# Stepwise mutation of a nanobody against a DUF1876 protein

The target was a DUF1876 domain-containing protein from Actinomycetota, possibly a single domain of it. Its binding site comprised helical surfaces and adjoining loops, mostly in the C-terminal half of the chain.

Target sequence: MMKAHFTGQTRDGRTVTWERGEWSGDPTLVRQADALRRDDDSMRGIATAIAAVVGADGQVSEALRQALDGD

Starting nanobody (VHH): QVQLVESGGGLVQAGGSLRLSCAASGNIRRIESMGWYRQTPGSQRELVATIDAIGGSLAGNTNYVDSVKGRFTISGDNAKNTVYLQMSSLKPEDTAVYYCNLRTRTRIPGLRLGYWGQGTQVTVSS

Folding the sequences together gives this model.
């Protein structure tokens, strides 16, 4: 699966999603993730920003996990 | 993909016992810890018990919230990729949805990932 639909969800249920260059979800999470991404549009950069924003108490989609920790 | 499935919840009288199970499936790497959390309506999900991984095995340090110490025991069975919560001397205030949690390290220093189950209801009647 070469195109990614990256989603993260915080422990309290708020979400942030990146698909085909567009953010969606909770406005605060989007702002935070976009700030952490800076200008890095790579799949790894986007995935890292989302994972960092939702934190270890949250969860992330399988596509996102593969971008960070896949072989 | 990684999935966590809880079981063992139900209705029990005060003073009773239940054993919760959480089966983890999928290609799980870099396990840091597993644990149990619980949530009542109107409250945040709270830690109940955790067990650390040592060398890939759930055999490390355990931690408990004070209100369950001496009554609940967390343990792991690596052959079944399963963690358990043995609950004894149950009280009505233990009534909650219990969630299994898995925390992993990543190849990126300082970055952790979490996984959650769907939850299992425990109801303790007086």

All structures and outcomes were computed predictions, untested by experiment. Numbering ran sequentially along each chain, without an antibody scheme. Each step was made from, and compared with, the best design so far, called the working design.

## Step 1: G114Y

The CDR3 mutation G114Y was expected to reduce affinity and was discarded. Gly114 had lightly brushed the target loop from Ala56 to Val60, whereas the variant could not be placed reliably. There was probably too little room for an aromatic ring.

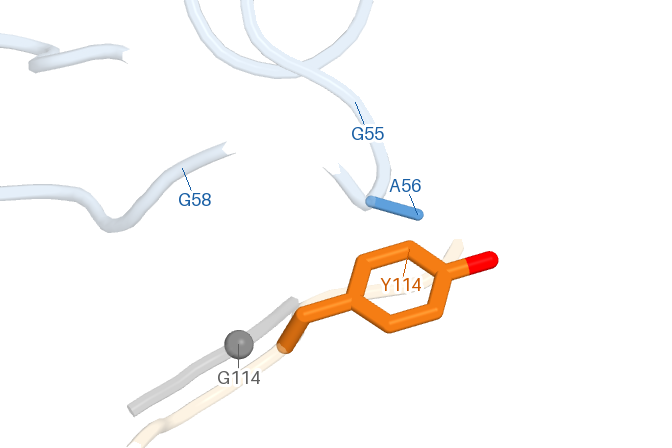
G114Y beside target Gly55, Ala56 and Gly58, with the old residue gray, the new one orange and the target blue. Throughout, dashed lines are the polar contacts of just the one model drawn; the text goes by what most predictions agree on, which may be fewer bonds.

## Step 2: L111D, G114D and Y115F

Combining L111D, G114D and Y115F in CDR3 was predicted to diminish binding, so none was kept. Leu111 had rested against target Thr48, Ala51, Ala52 and Leu68, and Tyr115 had hydrogen-bonded to target Arg65. No dependable complex emerged. Aspartate 111 plausibly suited that largely nonpolar patch poorly, although its effect was not isolated.

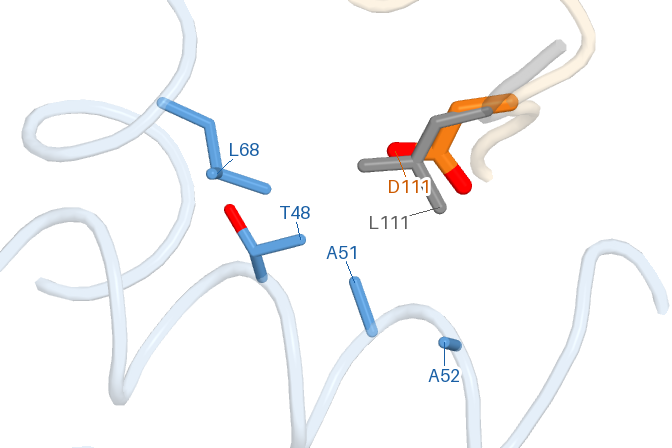
L111D laid onto the earlier design's pose, with target Thr48, Ala51, Ala52 and Leu68.

## Step 3: R103E and I108R

The CDR3 pair R103E and I108R scored below the working design and was dropped. Arg103 had formed a salt bridge with target Asp57, and Ile108 had lain against target Arg44 and Thr48. The variant's position was uncertain, but each mutation could have brought like charges together.

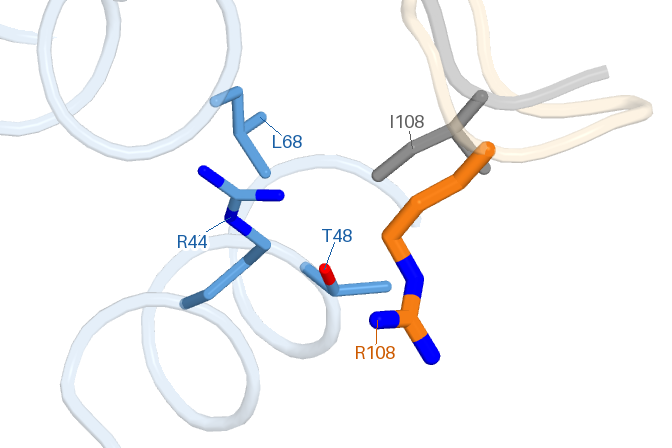
I108R with target Arg44, Thr48 and Leu68.

## Step 4: R29K and L111I

With R29K in CDR1 and L111I in CDR3, the modelled interface improved, giving a new working design. Lys29 preserved the salt bridge to target Asp71. Ile111 still met target Thr48 and Ala52 but no longer Ala51 or Leu68, and framework Arg45 lost its backbone hydrogen bond to target Arg11. Charge and hydrophobicity were conserved, and the contacts did not explain the gain.

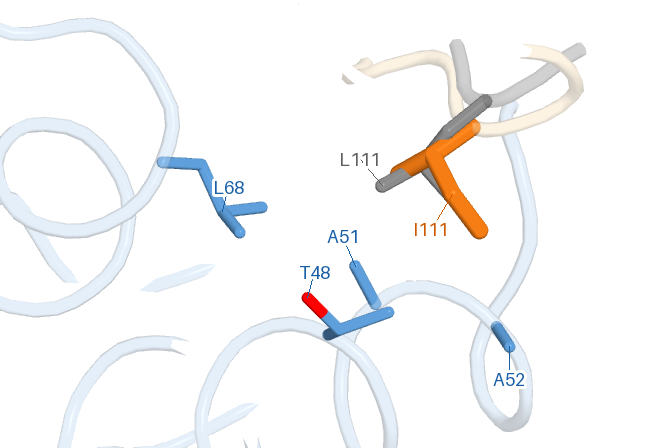
L111I among target Thr48, Ala51, Ala52 and Leu68.

## Step 5: R30T

R30T in CDR1 was expected to reduce affinity sharply and was rejected. Arg30 had formed a salt bridge with target Asp69, which a short, neutral threonine could not reproduce. The variant had no reliable binding mode, suggesting that this pairing helped to orient the nanobody.

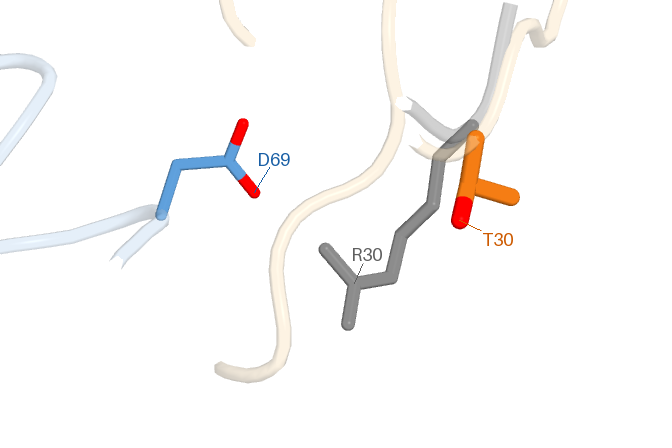
R30T near target Asp69.

## Step 6: K29D, R30Q and R107S

Together, K29D and R30Q in CDR1 and R107S in CDR3 scored far below the working design, which stood. Lys29 and Arg30 had paired with target Asp71 and Asp69, while Arg107 had hydrogen-bonded to target Asp69 and Gly70. New contacts could not be assigned. Removing positive charge and adding a carboxylate probably made a poor match for the target's acidic tail.

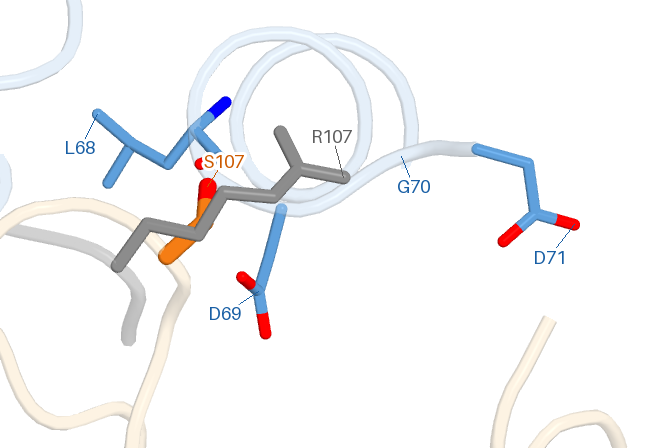
R107S laid onto the earlier design's pose, with target Leu68, Asp69, Gly70 and Asp71.

## Step 7: R103E

On its own, R103E in CDR3 was predicted to diminish binding and was set aside. Arg103 had touched target Ala56 and paired with Asp57, whereas the glutamate variant found no convincing placement. Exchanging attraction to Asp57 for repulsion was the likely cause.

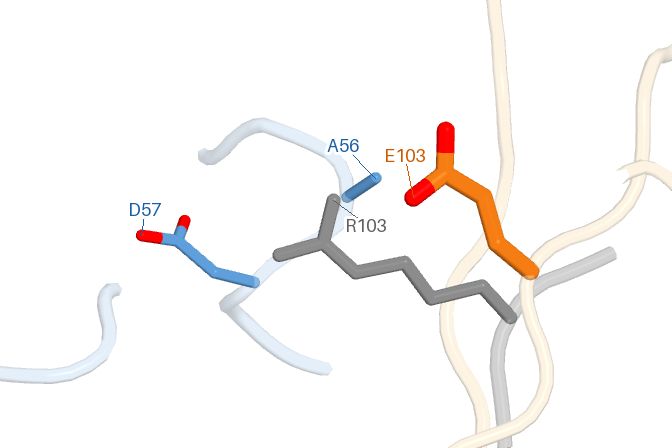
R103E beside target Ala56 and Asp57.

## Step 8: T106Y and G114Y

The CDR3 mutations T106Y and G114Y made the modelled interface deteriorate severely, and neither was retained. Thr106 had grazed target Asp69, and Gly114 had lain close to the target's Ala56 loop and Arg65. The variant's orientation was unresolved. Crowding at 114 again seemed plausible, but the share of Tyr106 could not be separated.

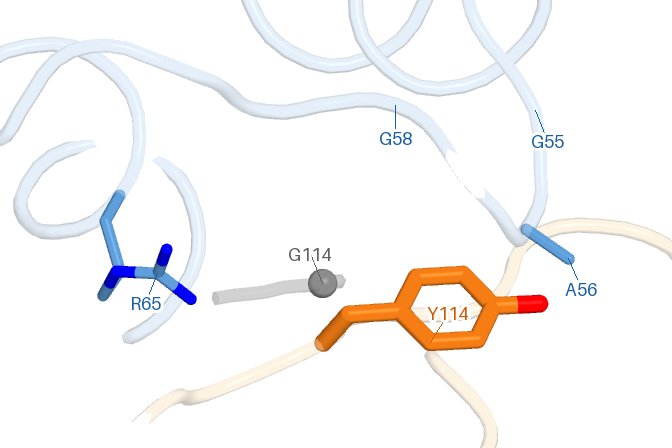
G114Y with target Gly55, Ala56, Gly58 and Arg65.

## Step 9: L113F

L113F in CDR3 scored about level with the working design, so leucine stayed. Leu113 had contacted target Val60 and Arg65, and phenylalanine also reached Leu64, Leu68 and Asp69. However, binder Gln1 parted from target Glu62, and binder Ile108 from target Thr48. These losses may have offset the ring's broader packing.

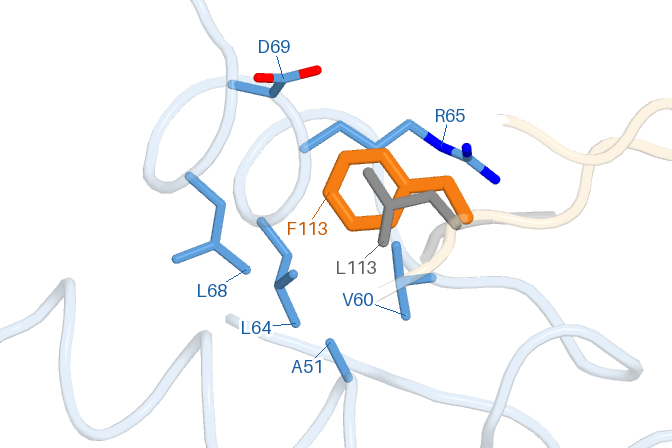
L113F among target Val60, Leu64, Arg65, Leu68 and Asp69.

## Step 10: Y115A

Y115A in CDR3 was expected to enhance affinity and entered the working design. Tyr115 had packed against and hydrogen-bonded to target Arg65, which alanine scarcely reached. Elsewhere, hydrogen bonds appeared from the binder's Val2 backbone to target Glu62 and from binder Thr104 to Arg65. Binder Thr106 met target Leu68, although binder Ile108 left target Thr48. Removing the ring may have let neighbouring residues settle more favorably.

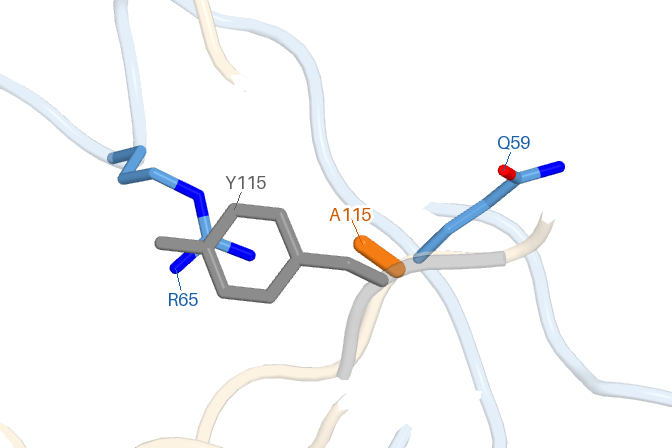
Y115A beside target Gln59 and Arg65.

## Step 11: R107N, I108V and R112M

The CDR3 mutations R107N, I108V and R112M were predicted to boost binding, and all were carried forward. Arg107 had bonded to the target's Gly70 backbone but sat near the like-charged target Arg44. Asn107 instead hydrogen-bonded to Arg44 through its main chain and engaged the backbone of target Leu68.

Val108 touched Arg44 more lightly than isoleucine had, Met112 preserved the contact with target Ala56, and binder Arg30 gained a hydrogen bond to the target's Asp69 backbone. Relief of repulsion was a plausible explanation, although no single mutation could be credited.

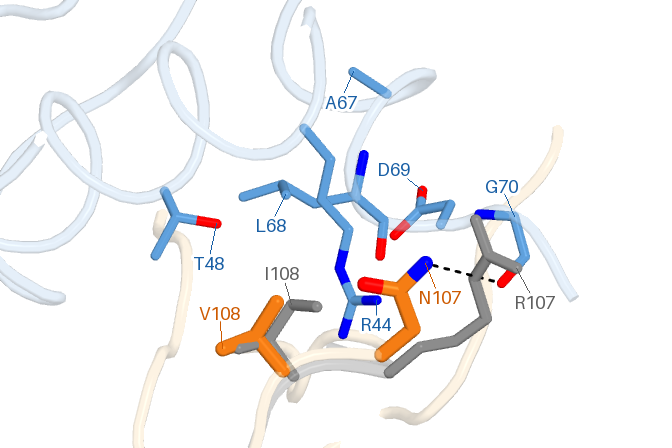
R107N and I108V with target Arg44, Thr48, Leu68, Asp69 and Gly70.

## Step 12: V108Y and G114S

With V108Y and G114S in CDR3, the modelled interface deteriorated markedly, and both were discarded. Tyr108 packed against target Arg44, Thr48 and Leu68, which valine had only skimmed. Ser114 kept glycine's backbone bond to target Arg65 and added hydrogen bonds to target Ala56 and Gly58. However, binder Arg30 lost its bond to the target's Asp69 backbone, as did binder Asn107 to Arg44. The larger residues may have displaced the loop despite their added contacts.

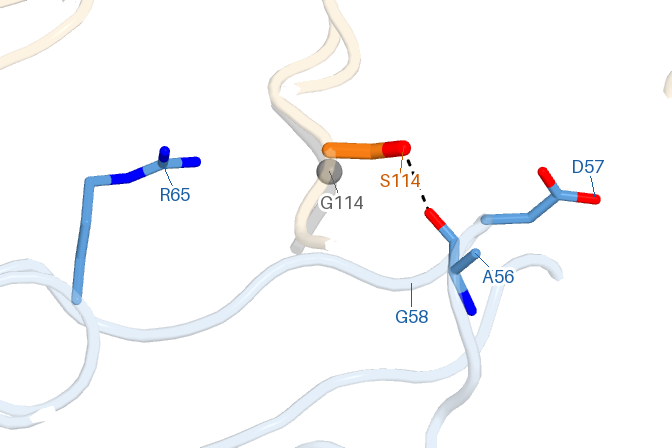
G114S beside target Ala56, Asp57, Gly58 and Arg65.

## Step 13: V108S

V108S in CDR3 was expected to reduce affinity, so valine remained. Serine replaced light contacts with target Arg44, Thr48 and Leu68 by a hydrogen bond to Thr48. That bond perhaps failed to repay the cost of taking a hydroxyl out of water and giving up nonpolar surface.

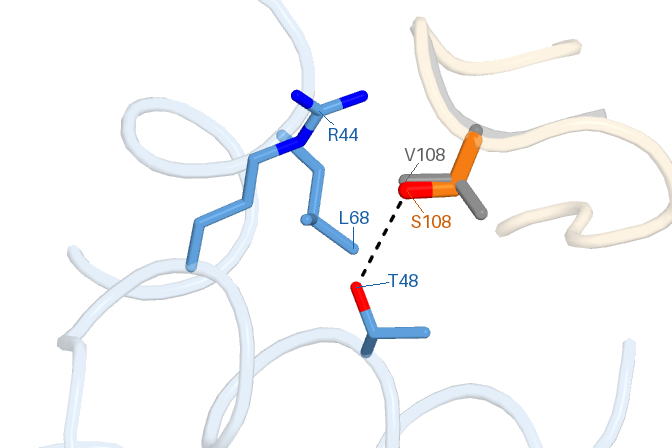
V108S with target Arg44, Thr48 and Leu68.

## Step 14: R103K and R105G

The variant carrying R103K and R105G in CDR3 scored above the working design and replaced it. Lys103 kept the contact with target Ala56 and the salt bridge to Asp57, and now also packed against that aspartate. Position 105 remained marginal to target Asp69. Either a closer fit of lysine or the backbone freedom of glycine could have contributed.

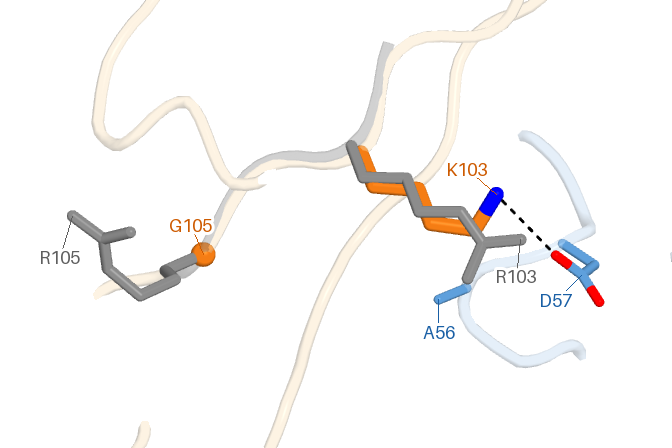
R103K and R105G with target Ala56 and Asp57.

## Step 15: M112Q

M112Q in CDR3 left predicted affinity essentially unchanged, and methionine was retained. Both residues lay against target Ala56, as arginine had earlier, suggesting tolerance for long side chains of differing polarity. Binder Arg30 gained a salt bridge to target Asp71 and binder Asn107 packed against target Gly70, while framework Trp116 lost a hydrogen bond to target Gly58.

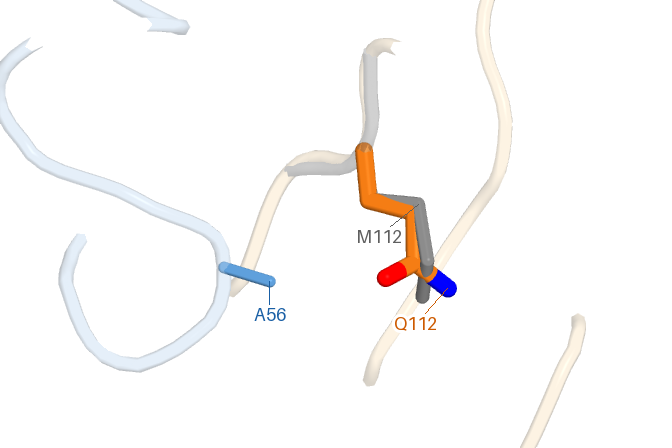
M112Q beside target Ala56.

## Step 16: N107W

N107W in CDR3 was predicted to diminish binding and was not adopted. Tryptophan lay against target Arg44 and Leu68 and kept the main-chain bond to Leu68, but lost asparagine's other hydrogen bonds to target Arg44, Leu68 and Gly70. Binder Val108 also lost its packing against Arg44. Bulk apparently could not replace a small amide able to bond to the target backbone.

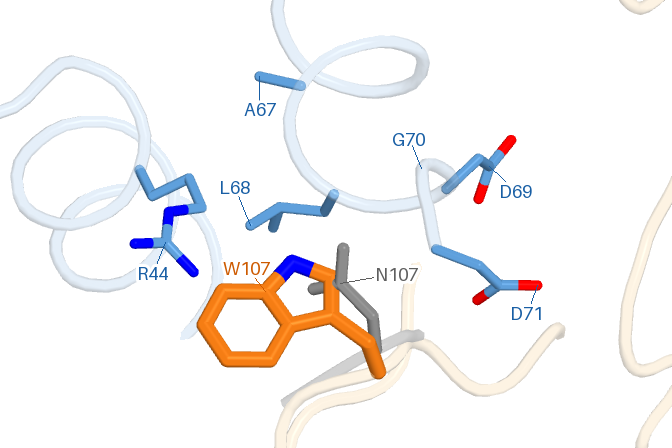
N107W with target Arg44 and Ala67 to Asp71.

## The final design

The best design came from step 14 and scored far above the start, with a confidently predicted interface. It carried R29K, R103K, R105G, R107N, I108V, L111I, R112M and Y115A.

Final sequence: QVQLVESGGGLVQAGGSLRLSCAASGNIKRIESMGWYRQTPGSQRELVATIDAIGGSLAGNTNYVDSVKGRFTISGDNAKNTVYLQMSSLKPEDTAVYYCNLKTGTNVPGIMLGAWGQGTQVTVSS

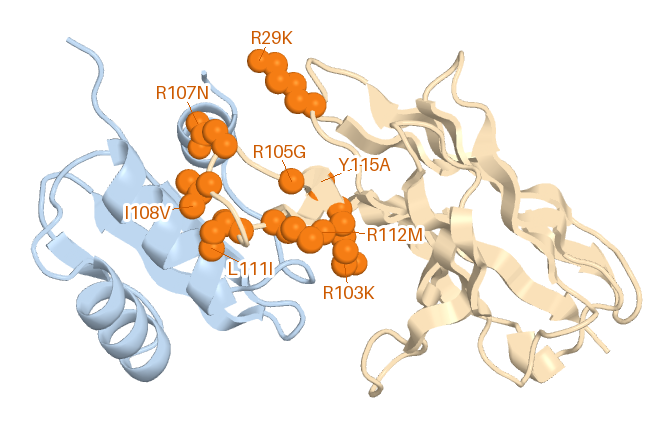
The final complex, with the target pale blue, the binder pale orange and side chains differing from the start as orange spheres.

## What the predictions favored

The modelled interface rested mainly on CDR3. The predictions favored a positive residue at binder position 103 opposite target Asp57, and a compact, neutral amide at 107 against the target's Leu68 and Gly70 backbone. Aliphatic residues suited the helical surface: Val108 by target Arg44, Ile111 on target Thr48 and Ala52, and Leu113 on target Val60, Arg65 and Leu68. Small residues were preferred at 114 and 115, while 112 tolerated glutamine and 113 phenylalanine. Framework Gln1, Val2 and Trp116 added contacts around target Glu62 and Asp57. Binder Arg30 appeared worth preserving, although it was not among the final design's main contacts.

The predictions disfavored acidic residues facing the target's aspartates, tyrosine at 114, tryptophan at 107 and serine at 108. Additional contacts alone did not ensure better predicted binding, which seemed to depend more on matching charge and on side chains small enough to let the whole loop sit against the target.